Editing a nanobody against a hemerythrin-like protein

The starting design is a 120-residue nanobody that rests its CDR2, CDR3 and part of its framework against a helix and nearby loops of a hemerythrin-like domain-containing protein from Rhodocyclales. Structures and outcomes alike are computed, not measured, with each effect judged by a prediction model's interface score.

Target sequence: MQWQPSYALGIDEIDQQHQKLLTHAAEIIGAIQQEQSWSDIYYLIEALRKFASFHFQFEEALMRMFGYPEHDGHARSHESFFTRLAALDRQAIHKLEINVVQMLTDWVMNHILCSDRDYGEYLKRIPGISLRTGRA

Starting nanobody, numbered sequentially: QVQLQESGGGLVQAGGSLRLSCAASGRTFSIFAMAWFRQTPGKEREFVAAILLDDGFTLYADSVKGRLTISRGNAKNTVSLQMNVLKPDDTAVYYCAAKEEGRPGLYDYWGQGTQVTVSS

Predicted starting complex, target first:
């Protein structure tokens, strides 16, 4: 799970945060696959939780700032992530066959590639907001 | 219903600094964000910076990141734009804008603009 240029929305601050989000998820997946200690894996999960909280607050502030129509639906998706993280426990992570790795991969990639695409396209209509794609 | 007044524009040499201010007056209780846009002749108005008035969250265009700082002013419903390390490309009319709560889309109210000219 590595960053690709095609993942970019064209808003530098968001793209940098998405790269960090992907890095956090990859570190957890790697730690599970390398059979690192529970305390190491738990520390990495808490780091992801803290960064995701910051990232979602930033996105929700942007949505308010520019009047994105689907703000409430997007905020509910962000809260769902924390509910799923809170349901993870030592036993669930210990059983790699239970798809913990798949859940993190699917959620992060869906967030970057799908859920944020719609609001990214909305923001790109604002002149000067994106420097990575041409103007529409 | 809401009027915006910019001030602080002028002529400055490249590498210099300037501070723009904007005050909102009128029925301002529903204004929750203020922003700066700029426009050069023959081009469309482009986003520069914005701030949420309730918590101070800020966003900047990539082209001005690190050189320009938007902040809330001392007076209620006032924002400023500190502009440092100015370049000739920053020459433009700078417009203040305000966003009313509950409306989708772009900013609802606009000032008359203030000219910033950066000479070599």
């Amino acid at each position: 799970m590595q960053w690709q240029p095609s993942y970019a929305l064209g808003i530098d601050e968001i793209d940098q945060q998405h790269q960090k989000l992907l890095t956090h998820a990859a570190e957890i997946i790697g730690a599970i696959q390398q059979e690192q200690s529970w305390s190491d894996i738990y520390y990495l999960i808490e780091a992801l939780r803290k960064f995701a909280s910051f990232h979602f607050q930033f996105e929700e502030a942007l949505m308010r700032m520019f009047g994105y129509p689907e703000h409430d639906g997007h905020a509910r998706s962000h809260e769902s992530f924390f509910t799923r993280l809170a349901a993870l426990d030592r036993q669930a992570i210990h059983k790699l066959e239970i798809n913990v790795v798949q859940m993190l991969t699917d959620w992060v990639m869906n967030h970057i590639l799908c859920s944020d695409r719609d609001y990214g396209e909305y923001l790109k209509r604002i002149p000067g907001i994106s420097l990575r794609t041409g103007r529409a | 219903q809401v009027q915006l007044q910019e001030s602080g524009g002028g002529l400055v040499q490249a590498g210099g600094s300037l501070r723009l201010s904007c005050a909102a007056s009128g029925r301002t209780f529903s204004i929750f964000a203020m922003a700066w846009f700029r426009q050069t002749p023959g081009k469309e108005r482009e986003f520069v910076a914005a701030i949420l008035l309730d918590d101070g969250f800020t966003l900047y265009a990539d082209s001005v990141k690190g050189r320009l700082t938007i902040s809330r002013g001392n007076a209620k419903n006032t924002v400023s734009l500190q502009m440092n390390v100015l370049k000739p490309d920053d020459t433009a009319v700078y417009y203040c804008a305000a966003k009313e709560e509950g409306r989708p889309g772009l900013y609802d109210y606009w000032g008359q603009g203030t000219q910033v000219t950066v000479s070599s």

The binder's Ala50, Leu52, Phe57 and Leu59 gather around target Met65, while its Phe47, Leu59 and Tyr107 meet target Phe66. Salt bridges flank this hydrophobic patch, joining binder Asp54 to target Arg64 and binder Lys65 to target Glu13. Each trial edits the template, meaning the best design so far.

Trial 1 combines Ile51→Tyr with Phe57→Lys, and the variant ranks worse. In the template, Ile51 only grazes target Met65, whereas Phe57 covers target Phe58, Ala61 and Met65. The variant cannot be placed reliably. A charged lysine probably suits that nonpolar surface poorly, but either edit could be responsible.

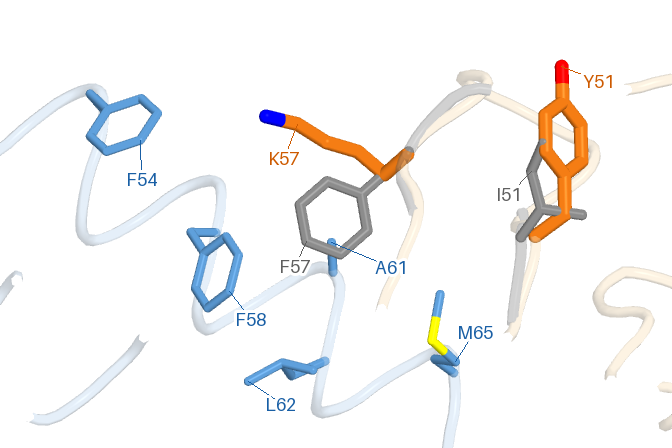
Ile51→Tyr and Phe57→Lys laid onto the template's pose, with old side chains gray, new ones orange, and target Phe54, Phe58, Ala61, Leu62 and Met65 blue. The close-ups each come from a single predicted structure, whose polar contacts are dashed; the description keeps to bonds found in a majority of the models.

Trial 2 pairs Leu52→Val with Lys99→Tyr, and predicted binding is reduced. Leu52 lies against target Ala61 and Met65, while Lys99 brushes target Met65 and Gly67. A shorter valine might lose reach, but no dependable pose emerges and the two effects cannot be separated.

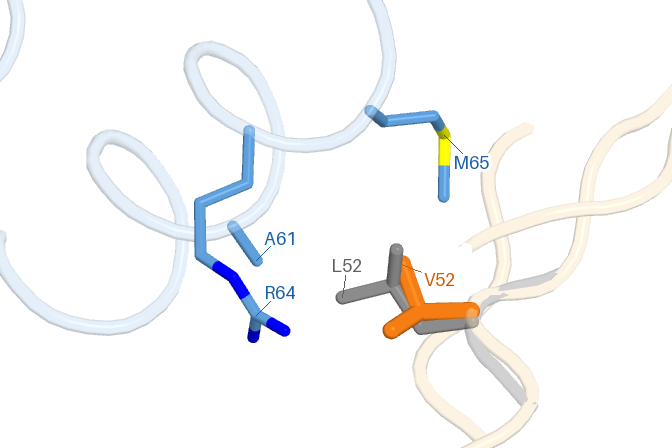
Leu52→Val laid onto the template's pose, beside target Ala61, Arg64 and Met65.

In trial 3, Leu52→Met and Arg103→Thr give a poorer predicted binder. Arg103 has no lasting target contact, so suspicion falls on replacing the well-packed leucine with a more flexible chain. With two edits and an uncertain pose, that remains a guess.

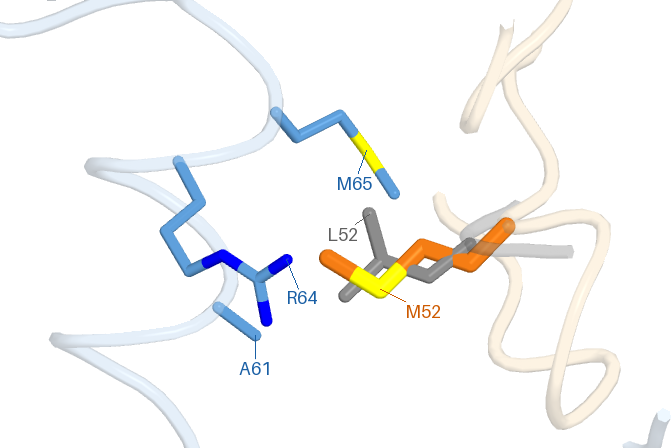
Leu52→Met near target Ala61, Arg64 and Met65.

Trial 4 joins Ala50→Asp to Leu52→Met and is inferior by the score. Both original residues touch target Met65, and the variant's placement is unresolved. Burying an aspartate's charge against methionine would probably be costly, though the edit at 52 may contribute.

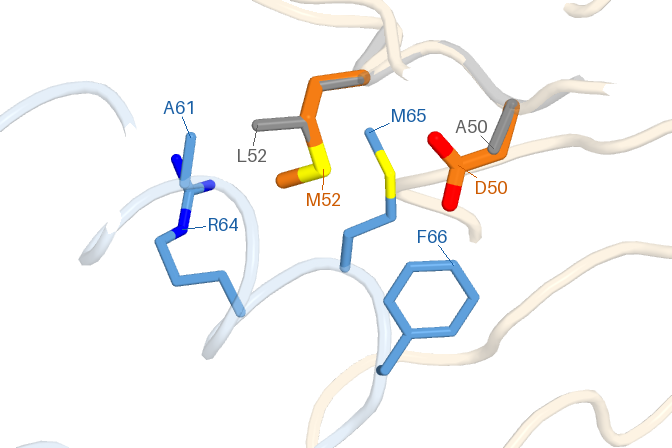
Ala50→Asp and Leu52→Met laid onto the template's pose, with target Ala61, Arg64, Met65 and Phe66.

Trial 5 makes Ile51→Gln alone, and the modelled interface deteriorates. Isoleucine's marginal contact with target Met65 does not explain why the pose becomes unreliable. Its branched, hydrophobic side chain may instead support the shape of CDR2.

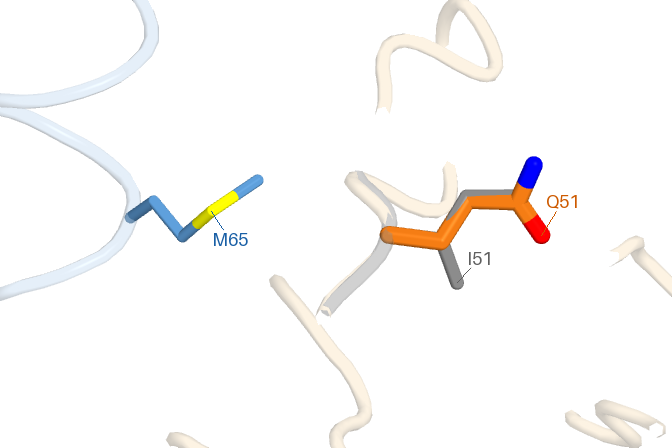
Ile51→Gln laid onto the template's pose, near target Met65.

With Tyr107→Leu, trial 6 ranks worse. The tyrosine hydrogen-bonds to the backbone of target Met65 and leans on target Phe66. The new contacts are uncertain, but leucine has neither the hydroxyl nor the ring that makes the old ones.

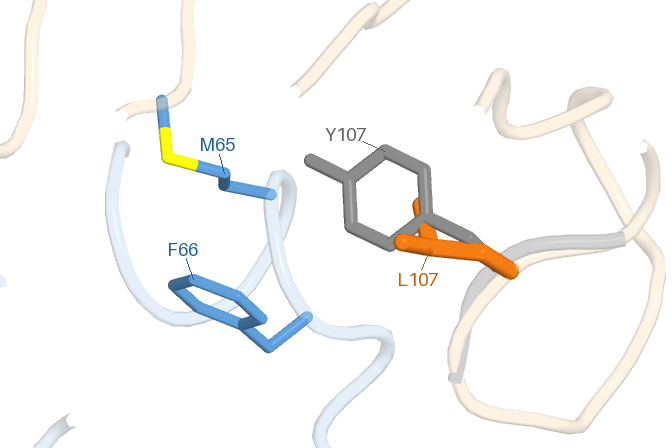
Tyr107→Leu laid onto the template's pose, beside target Met65 and Phe66.

Trial 7 tries Tyr107→Val, and predicted binding is again reduced, with no trustworthy pose. Valine is shorter still and also lacks a hydroxyl, suggesting that hydrophobicity alone is not enough here.

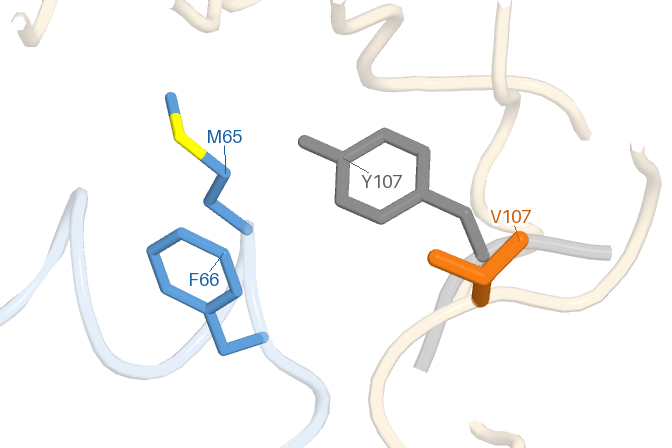
Tyr107→Val beside target Met65 and Phe66.

Ala50→Met, in trial 8, yields a poorer predicted binder. Alanine's methyl group already reaches target Met65, so a longer side chain plausibly crowds it, although the model finds no convincing arrangement to show this.

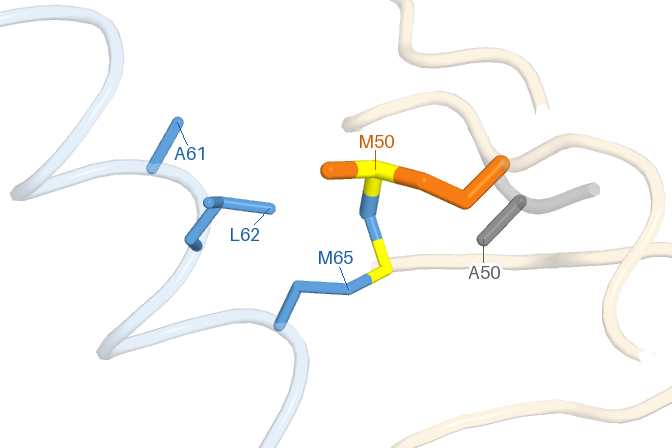
Ala50→Met with target Ala61, Leu62 and Met65.

Trial 9 makes Lys99→Arg, and the modelled interface improves. Where lysine only skimmed the surface, arginine hydrogen-bonds to the backbone of target Arg64 and lies against target Phe66 and Gly67. Its longer reach and flat guanidinium group, rich in hydrogen-bond donors, probably suit the exposed carbonyls at this helix end. Elsewhere, binder Asp55 gains a salt bridge to target Arg64, while binder Glu44 and Phe47 lose contact with target Pro127 and Ile129, respectively. Arg99 enters the template.

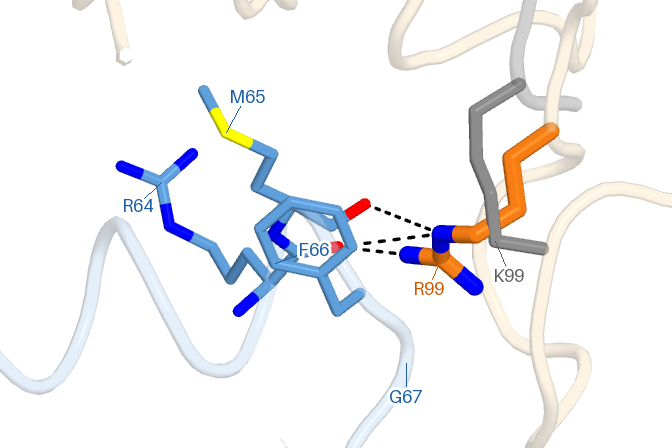
Lys99→Arg with target Arg64, Met65, Phe66 and Gly67.

Trial 10, Gly105→Arg, is inferior by the score. The glycine shares a backbone-to-backbone hydrogen bond with target Gly67, and the variant has no well-defined pose. So close an approach may depend on glycine's small size or backbone freedom.

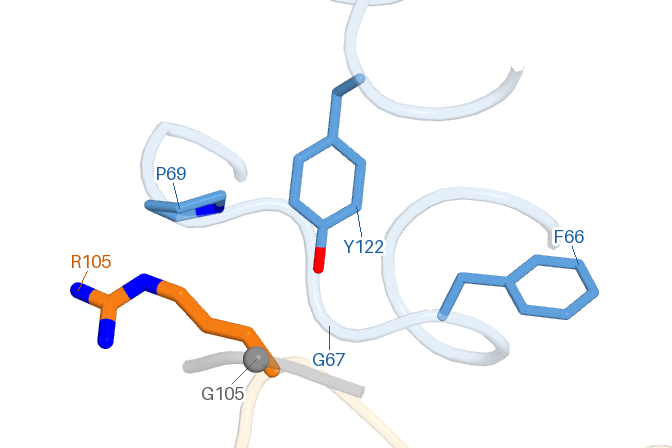
Gly105→Arg near target Phe66, Gly67, Pro69 and Tyr122.

In trial 11, Ala33→Ser leaves predicted binding essentially unchanged. Alanine scarcely reaches target Met65, whereas serine rests on it and hydrogen-bonds to its backbone. Binder Leu106 also gains contact with target Arg125, but binder Tyr107 loses its own bond to the Met65 backbone. One hydrogen bond seems to replace another, and the edit is not kept.

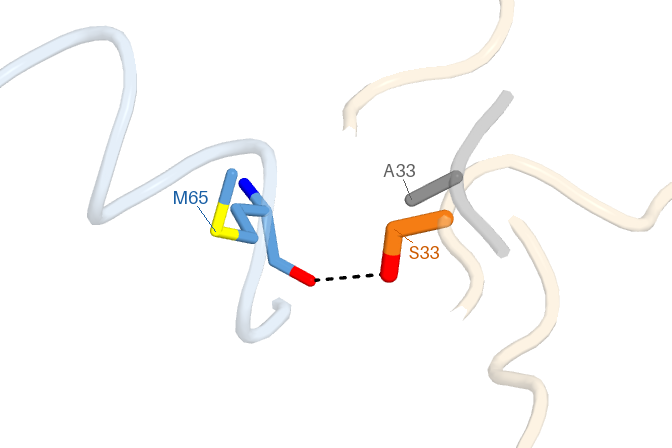
Ala33→Ser beside target Met65.

Trial 12 tests Ile51→Phe, which ranks worse and cannot be positioned with confidence. Again the faint original contact with target Met65 offers no explanation. Since a nonpolar replacement fares poorly too, isoleucine's shape probably matters within the nanobody.

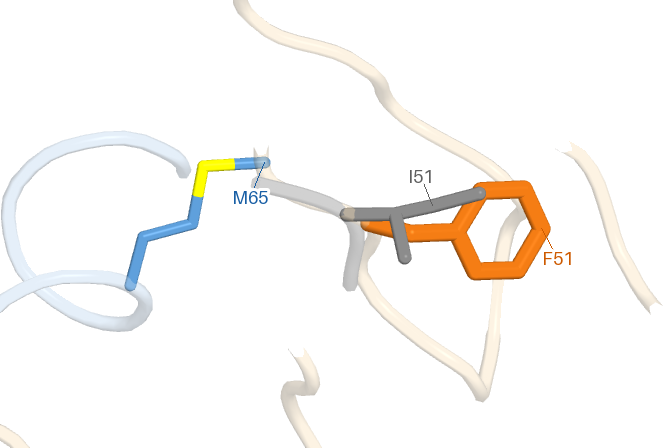
Ile51→Phe near target Met65.

Trial 13 tests Leu59→Phe, which is a far better predicted binder. The ring retains leucine's contacts with target Leu62, Met65, Phe66 and Ile129 and adds target Phe58. Binder Glu44 and Phe47 also recover their contacts with target Pro127 and Ile129. The larger aromatic side chain appears to fill a hydrophobic hollow that leucine only partly occupies. Phe59 joins Arg99 in the template.

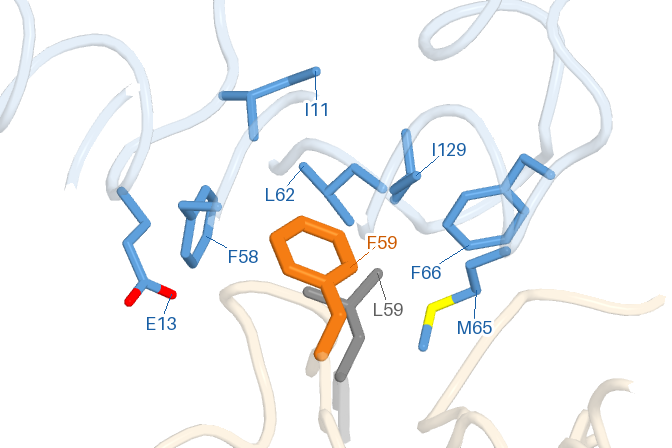
Leu59→Phe among target Ile11, Phe58, Leu62, Met65, Phe66 and Ile129.

Trial 14 combines Ala50→Trp with Phe59→Met, and the modelled interface deteriorates sharply. No reliable pose remains. Tryptophan may overcrowd target Met65, and methionine gives up the ring that reaches target Phe58, but their shares of the loss are unknown.

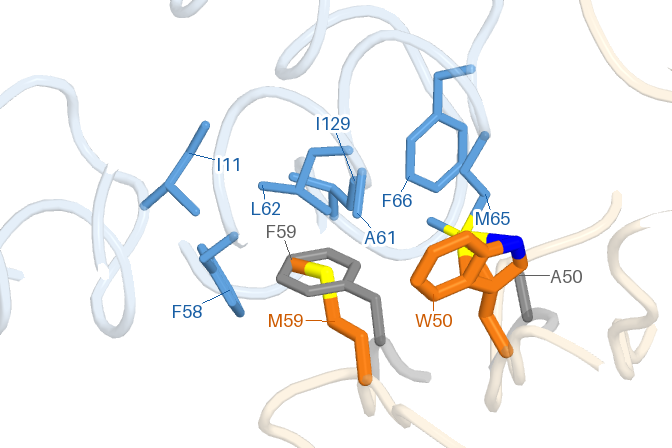
Ala50→Trp and Phe59→Met with target Phe58, Ala61, Leu62, Met65 and Phe66.

Asp108→Gln, in trial 15, ranks about level with the template. Neither side chain makes steady contact with the target, which probably explains why removing the charge matters little. The template stays as it is.

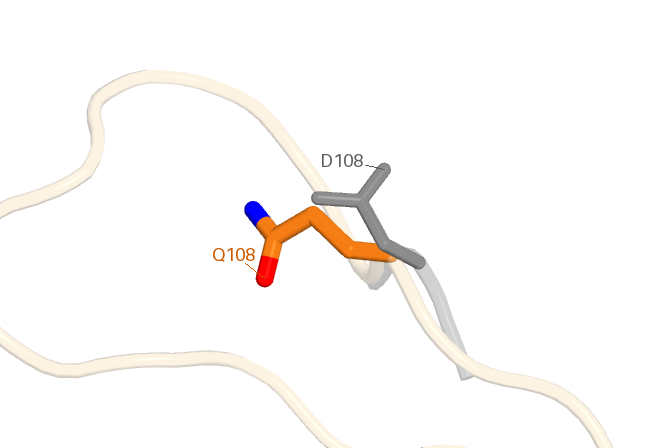
Asp108→Gln, with no target residue close enough to be drawn.

Trial 16 pairs Phe32→Asn with Asp108→Gln and is superior by the score. Phe32 presses against target Arg64, whereas asparagine only grazes it, and position 108 remains out of contact. Binder Asp55 also loses its salt bridge to that arginine. Because Asp108→Gln alone makes little difference, the gain probably comes from Phe32→Asn, alone or in combination, but the contacts do not explain it. Both edits are carried forward.

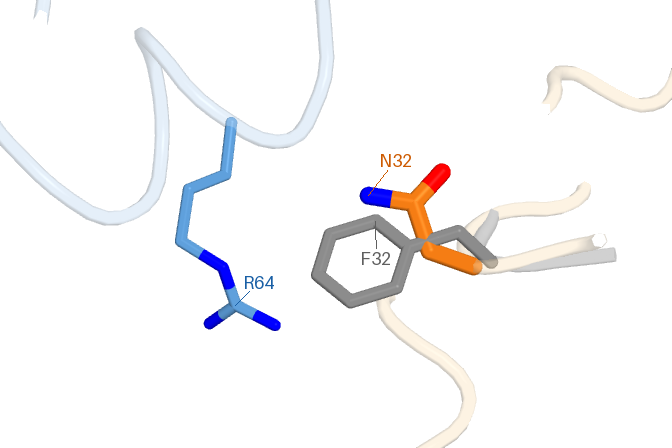
Phe32→Asn beside target Arg64.

Trial 17 makes Leu106→Ile, and predicted binding is about the same. Both isomers touch target Phe66, Tyr122 and Ile126. Target Arg64 gains a hydrogen bond from binder Asn32 to its backbone and a salt bridge with binder Asp55. Meanwhile, binder Phe47 loses contact with target Ile126, and binder Gly105 loses its bond to target Gly67. These shifts may cancel, and the template keeps leucine.

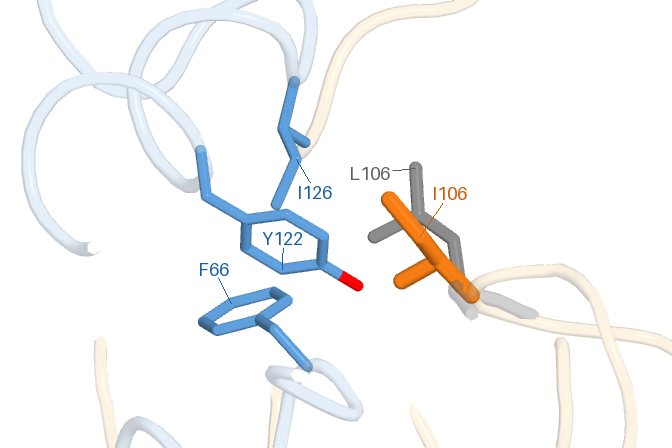
Leu106→Ile with target Phe66, Tyr122 and Ile126.

The best design overall is that of trial 16, carrying Phe32→Asn, Leu59→Phe, Lys99→Arg and Asp108→Gln. It ranks far better than the start, and its interface is predicted with moderate confidence.

Final sequence: QVQLQESGGGLVQAGGSLRLSCAASGRTFSINAMAWFRQTPGKEREFVAAILLDDGFTFYADSVKGRLTISRGNAKNTVSLQMNVLKPDDTAVYYCAAREEGRPGLYQYWGQGTQVTVSS

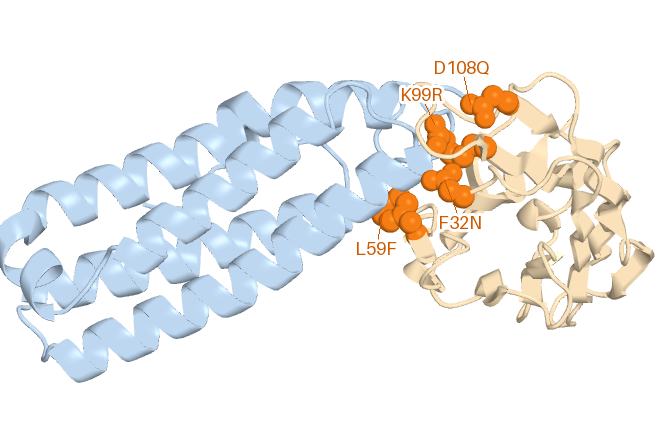
The whole final complex, with the target pale blue, the binder pale orange and the side chains that differ from the start as orange spheres.

For this target, the predictions favor a snug hydrophobic cover over its Phe58, Leu62, Met65 and Phe66. On the binder, that means phenylalanine at 59, the largest single gain, and a small alanine at 50. Binder Leu52 and Phe57 complete the cover, though neither is edited alone. Binder Phe47 and a branched aliphatic residue at 106, leucine or isoleucine, extend it toward the target's loop around Ile126.

The predictions also favor hydrogen bonds to the target's backbone where the helix ends, supplied by arginine at binder position 99, glycine at 105 and tyrosine at 107. Binder Asp54 and Lys65 retain their flanking salt bridges, while positions 32 and 108 accept neutral polar side chains. The changes to avoid are bulk at 50 or 105, aliphatic replacements for Tyr107, aromatic or polar replacements for Ile51 and, more tentatively, charge within the hydrophobic cover.